A nanobody against a mannose-6-phosphate isomerase domain

The surface this nanobody covers is a patch of beta strands and neighbouring loops, where greasy side chains lie among charged ones. It belongs to a mannose-6-phosphate isomerase type II C-terminal domain-containing protein from the Parcubacteria group. All structures and binding effects here are computed predictions, not laboratory measurements.

Target: MEHEIKKETRPWGEFVQYVFNEKCTVKIITVKKGEELSLQSHENRDELWVAIDNDLKVELDGREIFPKREDIVFIPRKSKHRLSAPNKKGRILEVSFGDFDEKDEIRYEDKYGRK

Starting nanobody: QVQLQESGGGLVQAGGSLTLSCAVSGLSISFLTMGWFRQAPGKEREFVAAIIGIDGDTYYTDSVKGRFTISRDNAKNTVFLQMNSLKPEDTAVYYCAADLLSRKEPDTDKDEYDYWGQGTQVTVSS

Backbone model:
């Protein structure tokens, strides 16, 4: 399964194509200042995260990443990951490739006590 | 699991050329920043070149600019390093690396890359 980002220039400007004719689920996730999602993994899907705002923190398999607007973080299946907004409310565009199944989530840590 | 496998290394005379390949399995390279690093004996692993997943832009360390070209073939999930006008100081083990973060300017710090190949030896004789 090969996915490809495509950037094209036109006389009027340019576009970046993140997905082309593939099944996926697309969300914008907004994280409030000082809040975080659960630390989690998914067995059967990969995700692409496109930063909309600068002030997000991504934990990915023990690495801490602070993406800038328009940076991309690829989240491989089985990788432990968490999105947070330590200093300022922030948004990410999430592309989940293939069929999205909420049951395909393993939570390792959850600040809000969810199981 | 994810594997990066370099090939194309060997012995070449100064002024010669080599093409290195990095075949990737278990992970699509199309969204990633892919990089080449090298390590000469007794030295630290250093950045050589990167190709950015977002826009396909390329970056090079100063000592290889104009001589090396990084490219990729997303359909084959393979990254290449075309090395021309080789010099003895280019002698090193060359490593392919993958960064799950893709931004407009690549990380040049080896500790920022998530996956690594085993390396391929390039030896440039006088």
């Amino acid at each position: 399964m090969e996915h490809e980002i495509k950037k094209e220039t036109r006389p009027w400007g340019e576009f970046v194509q993140y997905v082309f004719n593939e099944k996926c689920t697309v969300k914008i996730i907004t994280v409030k200042k000082g809040e975080e999602l659960s630390l989690q993994s998914h067995e059967n899907r990969d995700e692409l995260w496109v930063a909309i705002d600068n002030d997000l923190k991504v934990e990915l398999d023990g690495r801490e990443i602070f993406p800038k607007r328009e940076d991309i973080v690829f989240i491989p299946r089985k990788s432990k990951h968490r999105l947070s907004a330590p200093n300022k409310k922030g948004r990410i565009l999430e592309v989940s490739f293939g069929d999205f199944d909420e049951k395909d989530e393993i939570r390792y840590e959850d600040k809000y006590g969810r199981k | 699991q994810v594997q990066l496998q370099e090939s194309g290394g060997g012995l070449v005379q100064a002024g010669g050329s080599l093409t290195l390949s990095c075949a990737v399995s278990g992970l699509s390279i199309s969204f990633l920043t892919m990089g080449w690093f090298r390590q000469a004996p007794g030295k630290e692993r250093e950045f050589v070149a990167a190709i950015i997943g977002i826009d396909g832009d390329t970056y090079y360390t100063d000592s290889v600019k104009g001589r090396f070209t990084i490219s990729r073939d997303n359909a084959k999930n393979t990254v290449f390093l075309q090395m021309n006008s080789l010099k003895p100081e280019d002698t090193a083990v060359y490593y392919c690396a993958a960064d799950l973060l893709s931004r407009k300017e690549p990380d040049t710090d080896k500790d920022e890359y998530d996956y690594w190949g085993q390396g391929t030896q390039v030896t440039v004789s006088s």

Numbering runs sequentially along each chain, not by an antibody scheme. Every mutation is in the nanobody, and each mutant is built on and compared with the incumbent, the best design so far.

1. What does leucine 32 to methionine do in CDR1? Prediction: no appreciable change, so the incumbent stays. Leu32 rests against the target's Phe74, while the more flexible methionine finds no steady partner. That contact seems dispensable, or is offset by small adjustments nearby.

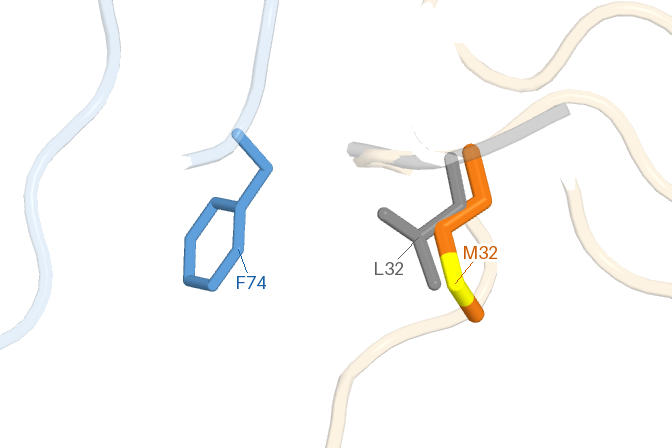
Leucine 32 to methionine beside Phe74, with the old side chain gray, the new one orange and the target's residues blue. Only one of the repeated predictions is pictured each time, with dashes for its possible hydrogen bonds; the text goes by what most predictions agree on, which may be fewer bonds.

2. What about phenylalanine 31 to isoleucine, glycine 53 to phenylalanine and arginine 103 to glycine? Prediction: the effect is strongly negative, and no reliable pose emerges. In the incumbent, Phe31 nestles among target His3, Ile5, Leu48, Phe74 and Phe97, Gly53 grazes target Ile5, and Arg103 pairs with target Asp71. Any of the three mutations could be responsible.

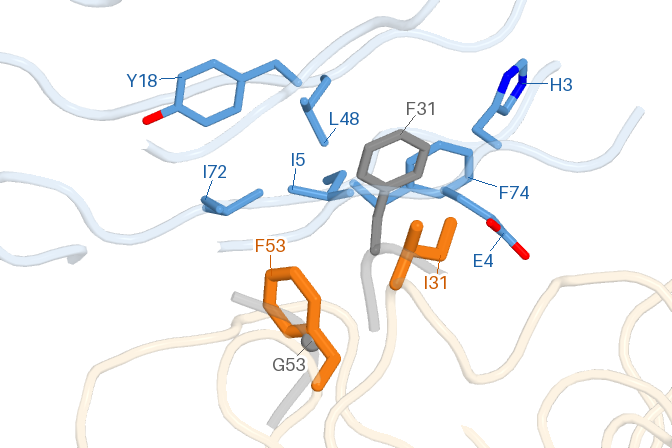
Phenylalanine 31 to isoleucine and glycine 53 to phenylalanine, with target His3, Ile5, Leu48 and Phe74.

3. How does phenylalanine 31 to tyrosine fare? Prediction: it comes out ahead and becomes the incumbent. The ring keeps all five partners and adds target Ile72, while the hydroxyl makes a hydrogen bond to the backbone of target Tyr18. This largely hydrophobic pocket appears to have room for a polar tip.

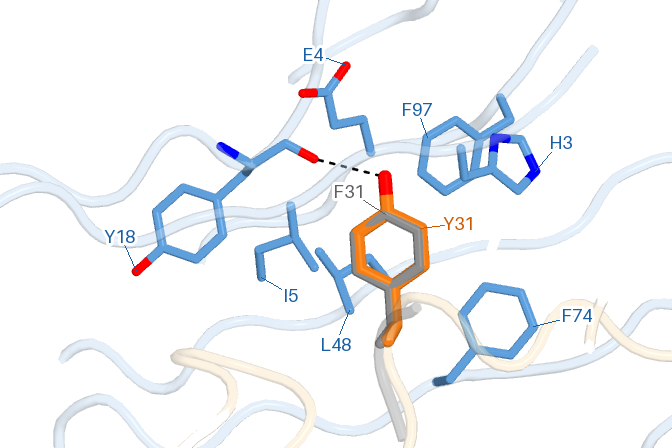
Phenylalanine 31 to tyrosine among target His3, Ile5, Tyr18, Leu48, Phe74 and Phe97.

4. What follows from serine 28 to tyrosine, isoleucine 54 to leucine and leucine 100 to serine? Prediction: the mutant falls behind. Tyr28 gains contact with target His3 and Phe74, and Leu54 still meets target Ile72. Ser100 keeps the backbone hydrogen bond to target Phe74 but gives up leucine's packing against Leu60, Phe74 and Pro76, a plausible source of the loss.

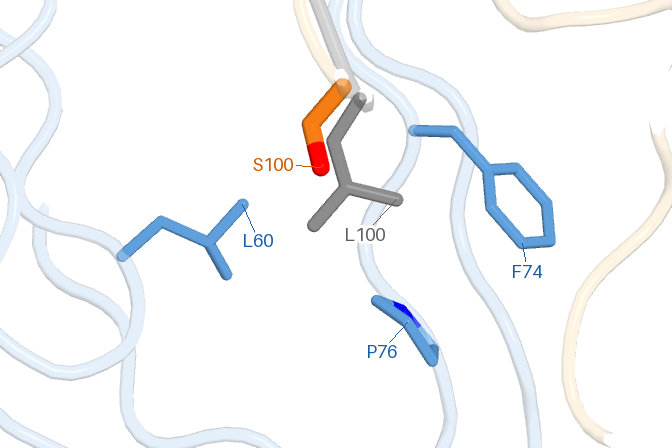
Leucine 100 to serine, with target Leu60, Phe74 and Pro76.

5. What happens with serine 30 to tyrosine? Prediction: a large negative effect. Ser30 hydrogen-bonds to the backbone of target His3, whereas the tyrosine lies against target Glu2. The pose shifts, and the nanobody's Leu27 loses target Phe74 and Pro76. The ring is probably too bulky for this spot.

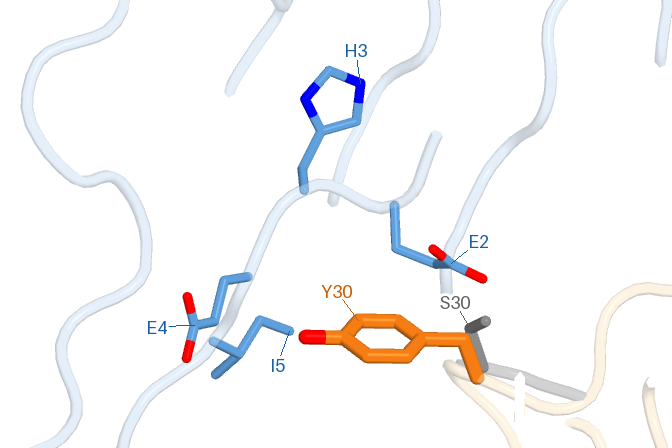
Serine 30 to tyrosine near target Glu2 and His3, with the old binder laid onto the new pose.

6. And serine 28 to threonine with leucine 32 to phenylalanine? Prediction: the pair finishes far behind, with no dependable pose. Ser28 only brushes target His3, and Leu32 touches target Phe74. A rigid ring at 32 might crowd the loop, but there are no new contacts to check that against.

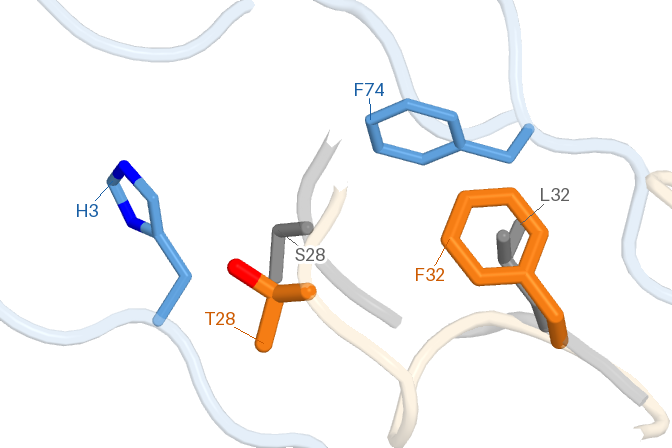
Serine 28 to threonine and leucine 32 to phenylalanine, with target His3 and Phe74.

7. What is the effect of serine 30 to arginine and tyrosine 31 to arginine? Prediction: sharply negative. Arg30 trades its hydrogen bond to target His3 for contact with Glu4. Arg31 forms a salt bridge with target Glu22 but loses His3, Tyr18, Leu48 and Ile72. A charge pair may be poor compensation for an aromatic ring in a greasy pocket.

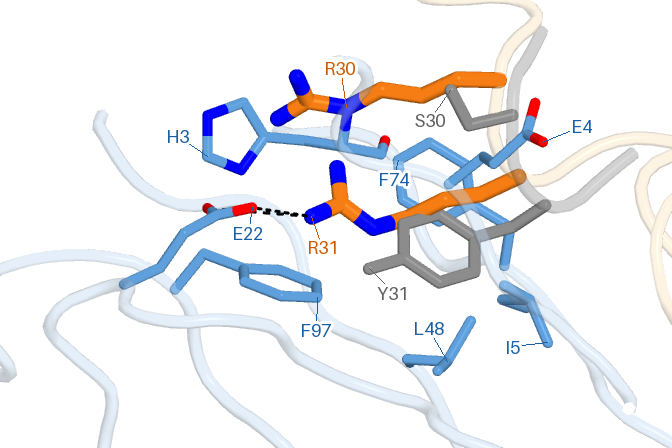
Serine 30 and tyrosine 31 to arginine, with target His3, Glu4, Glu22 and Leu48.

8. Where do aspartate 55 to glycine, aspartate 99 to glutamine and arginine 103 to serine lead? Prediction: far behind the incumbent. Gly55 scarcely reaches target Lys7, which the aspartate lay against, and Gln99 drops the salt bridge to target Arg63. Ser103 holds target Asp71 by a hydrogen bond in place of a salt bridge. The cost cannot be divided among them.

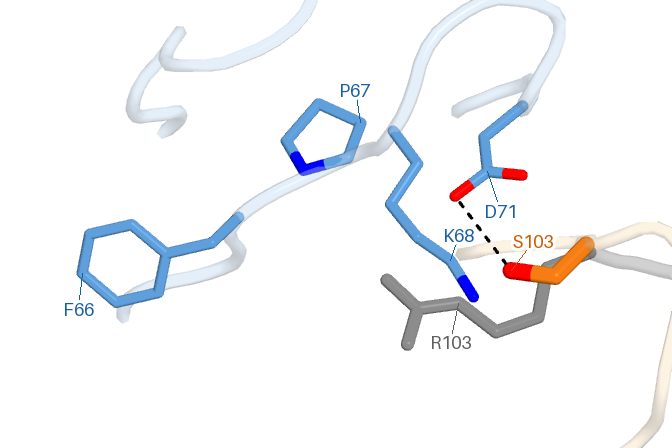
Arginine 103 to serine, with target Phe66, Pro67, Lys68 and Asp71.

9. How do tyrosine 31 to tryptophan and leucine 101 to isoleucine compare? Prediction: the effect is heavily negative. Trp31 retains most of the pocket but loses target Ile72 and the bond to Tyr18. Ile101 keeps target Ile65 and exchanges Asp71 for Val73. These modest changes do not fully explain so large a drop.

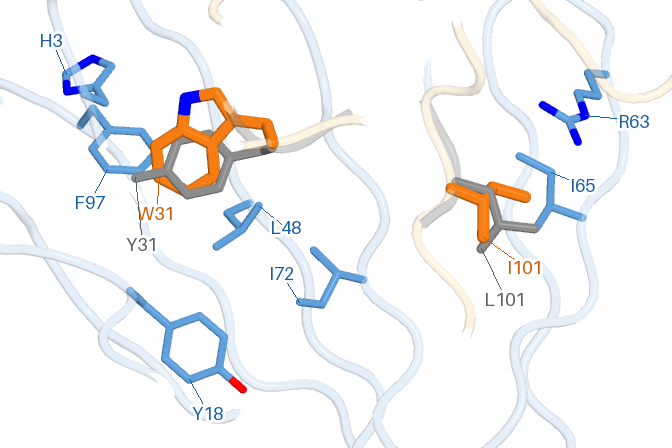
Tyrosine 31 to tryptophan and leucine 101 to isoleucine, with target Tyr18, Leu48, Ile65 and Ile72.

10. What comes of leucine 32 to glycine, aspartate 99 to threonine and tyrosine 115 to glutamine? Prediction: this mutant trails by a wide margin. None of the new residues holds a steady contact. Gone are the packing against target Phe74, the salt bridge to Arg63 and light touches on Asp61, Pro76 and Ser79, respectively. Glycine may also loosen CDR1.

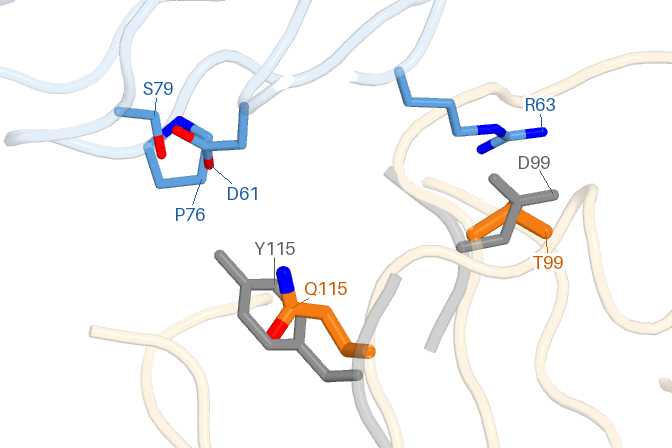
Tyrosine 115 to glutamine and aspartate 99 to threonine, with target Asp61, Arg63, Pro76 and Ser79.

11. What about aspartate 55 to glycine, arginine 103 to proline and glutamate 112 to tyrosine? Prediction: a large negative effect, without a credible pose. The original residues engage target Lys7, Asp71 and Arg63, respectively. Removing all three charges may be too much, and proline could distort CDR3.

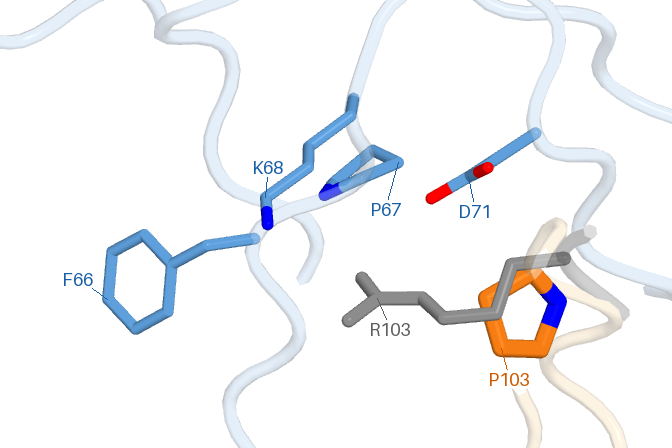
Arginine 103 to proline, with target Phe66, Pro67, Lys68 and Asp71.

12. What do serine 28 to proline and glycine 53 to proline do? Prediction: the effect is positive, giving a new incumbent. Pro28 settles against target Met1 and Phe74. Pro53, like the glycine, only grazes target Ile5, but nearby Ile54 now packs against that residue and Asp55 bonds to it backbone to backbone. The prolines may steady their loops in useful shapes. The gain comes even though Tyr31 loses target Tyr18 and Ile72.

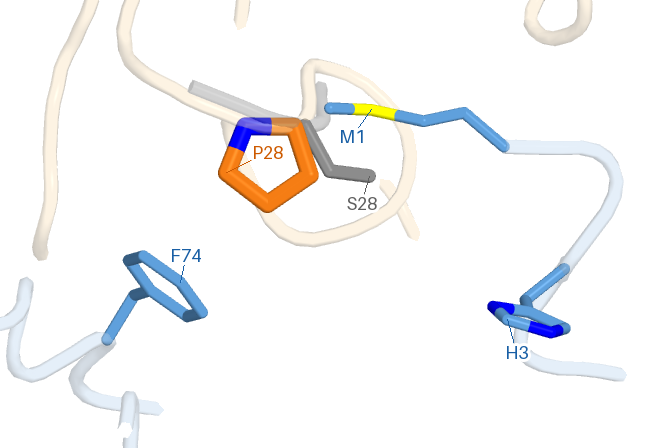
Serine 28 to proline, with target Met1, His3 and Phe74.

13. How do proline 28 to serine, proline 53 to aspartate and leucine 101 to glutamate fare? Prediction: they come out far behind, and the pose is uncertain. Both prolines are removed, and an acid replaces a leucine that lies against target Ile65 and Asp71. A greasy neighbour and a like charge would both be expected to disfavor glutamate.

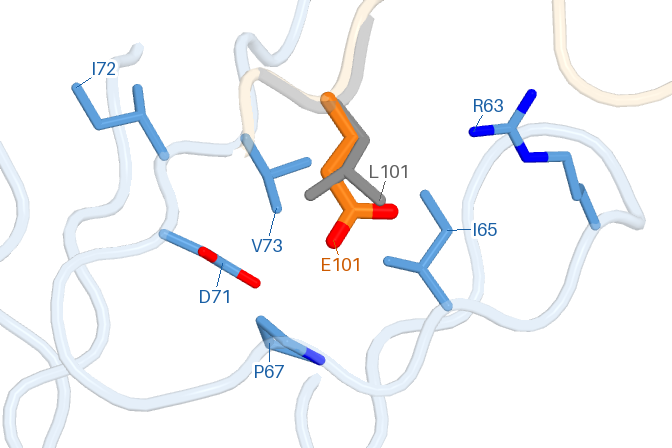
Leucine 101 to glutamate, with target Ile65, Pro67 and Asp71.

14. What results from serine 30 to proline, aspartate 55 to threonine and leucine 100 to methionine? Prediction: roughly a tie, so the incumbent stays. Pro30 gives up the bond to target His3 and touches Glu4, while Thr55 loses the bonds to target Ile5 and Lys7. Met100 stops packing against target Phe74 but keeps its backbone bond there, along with Leu60 and Pro76. New packing by the nanobody's Pro53 and Ser102 may compensate.

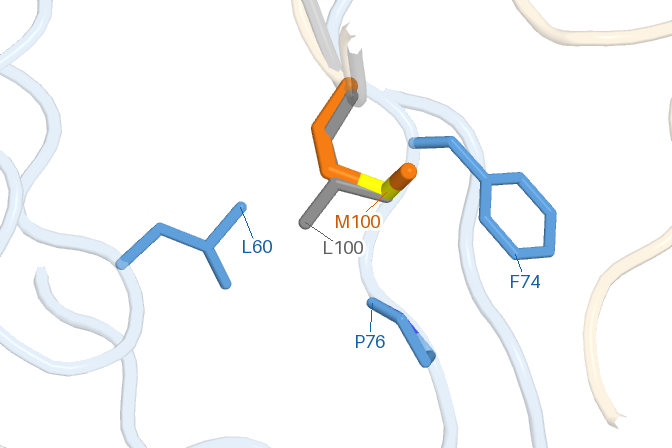
Leucine 100 to methionine, with target Leu60, Phe74 and Pro76.

15. What does leucine 32 to valine change? Prediction: essentially nothing, and it is not kept. The shorter valine still reaches target Phe74. Together with the methionine result, this suggests some latitude for aliphatic side chains here.

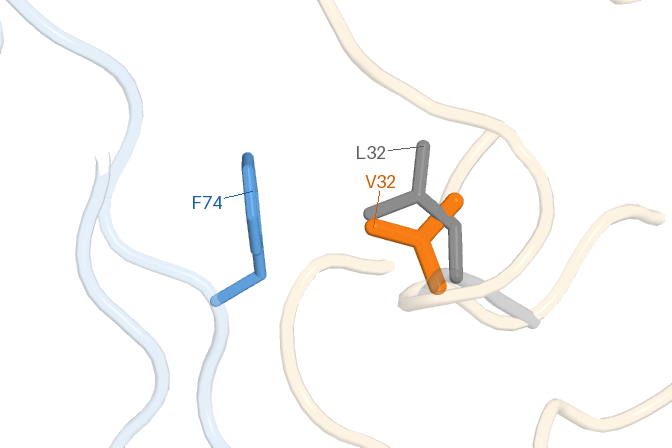
Leucine 32 to valine beside target Phe74.

16. And aspartate 99 to leucine, aspartate 107 to serine and aspartate 114 to asparagine? Prediction: the mutant comes out ahead and takes over as incumbent. Positions 99 and 114 lose their salt bridges to target Arg63, as does the unchanged Glu112, while 107 has no steady contact before or after. Meanwhile Leu101 gains target Pro67, and Arg103 bonds to the backbone of target Phe66. Shedding clustered acids may relieve repulsion within CDR3, though the contacts do not establish the cause.

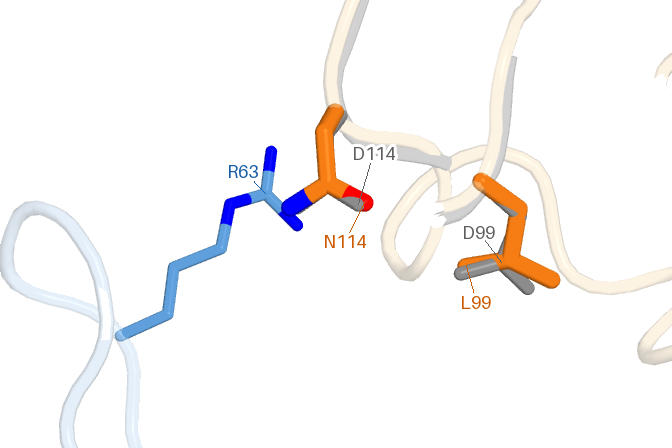
Aspartate 114 to asparagine and aspartate 99 to leucine, with target Arg63.

17. How does leucine 100 to isoleucine fare? Prediction: the effect is negative. Isoleucine keeps target Leu60 and the backbone bond to Phe74, and adds Ile65, but no longer packs against Phe74 or Pro76. Serine also loses Pro76, whereas methionine keeps it in a mutant that ties, so reaching Pro76 may be what matters.

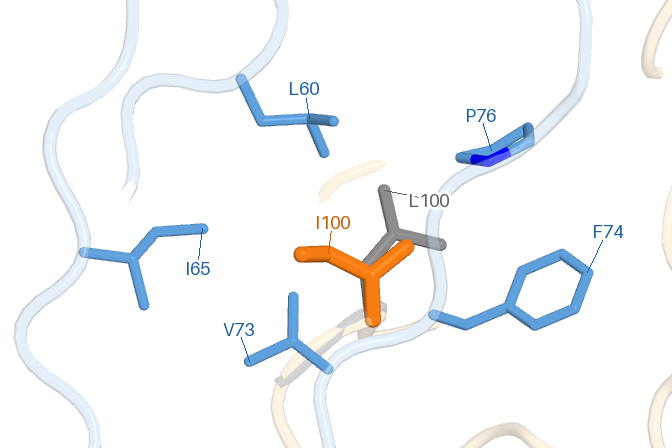
Leucine 100 to isoleucine, with target Leu60, Ile65, Phe74 and Pro76.

The best design is mutant 16, which carries Pro28, Tyr31, Pro53, Leu99, Ser107 and Asn114. It comes out far ahead of the starting nanobody in the prediction, with a confidently modelled interface.

Final nanobody: QVQLQESGGGLVQAGGSLTLSCAVSGLPISYLTMGWFRQAPGKEREFVAAIIPIDGDTYYTDSVKGRFTISRDNAKNTVFLQMNSLKPEDTAVYYCAALLLSRKEPSTDKDEYNYWGQGTQVTVSS

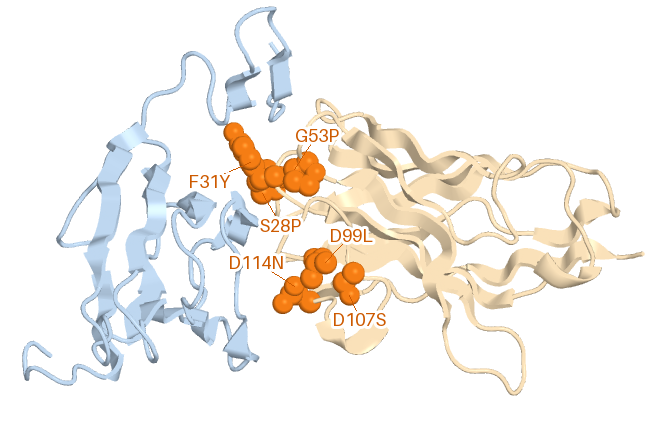
The final complex, with the target pale blue, the binder pale orange and side chains that differ from the start as orange spheres.

What does this target want? The predictions favor two hydrophobic anchors around its Phe74. One is tyrosine at nanobody position 31, in the pocket lined by target His3, Ile5, Leu48 and Phe97. The other is leucine at 100, spanning target Leu60 to Pro76. Backbone hydrogen bonds from nanobody residues 55, 100 and 102 to target Ile5, Phe74 and Ile72 fix the loops in place.

Around these, the predictions favor a compact residue at 30, an aliphatic one at 32 and the proline pair at 28 and 53. Leu101 against target Ile65 and Arg103 opposite target Asp71 look worth keeping, although neither is tested alone. Salt bridges to target Arg63 appear optional, since neutral residues at 99, 107 and 114 do better as a set. The things to avoid are bulk at 30, isoleucine at 100 and, on the evidence of combined mutants, arginine or tryptophan at 31, serine at 100 and an acid at 101.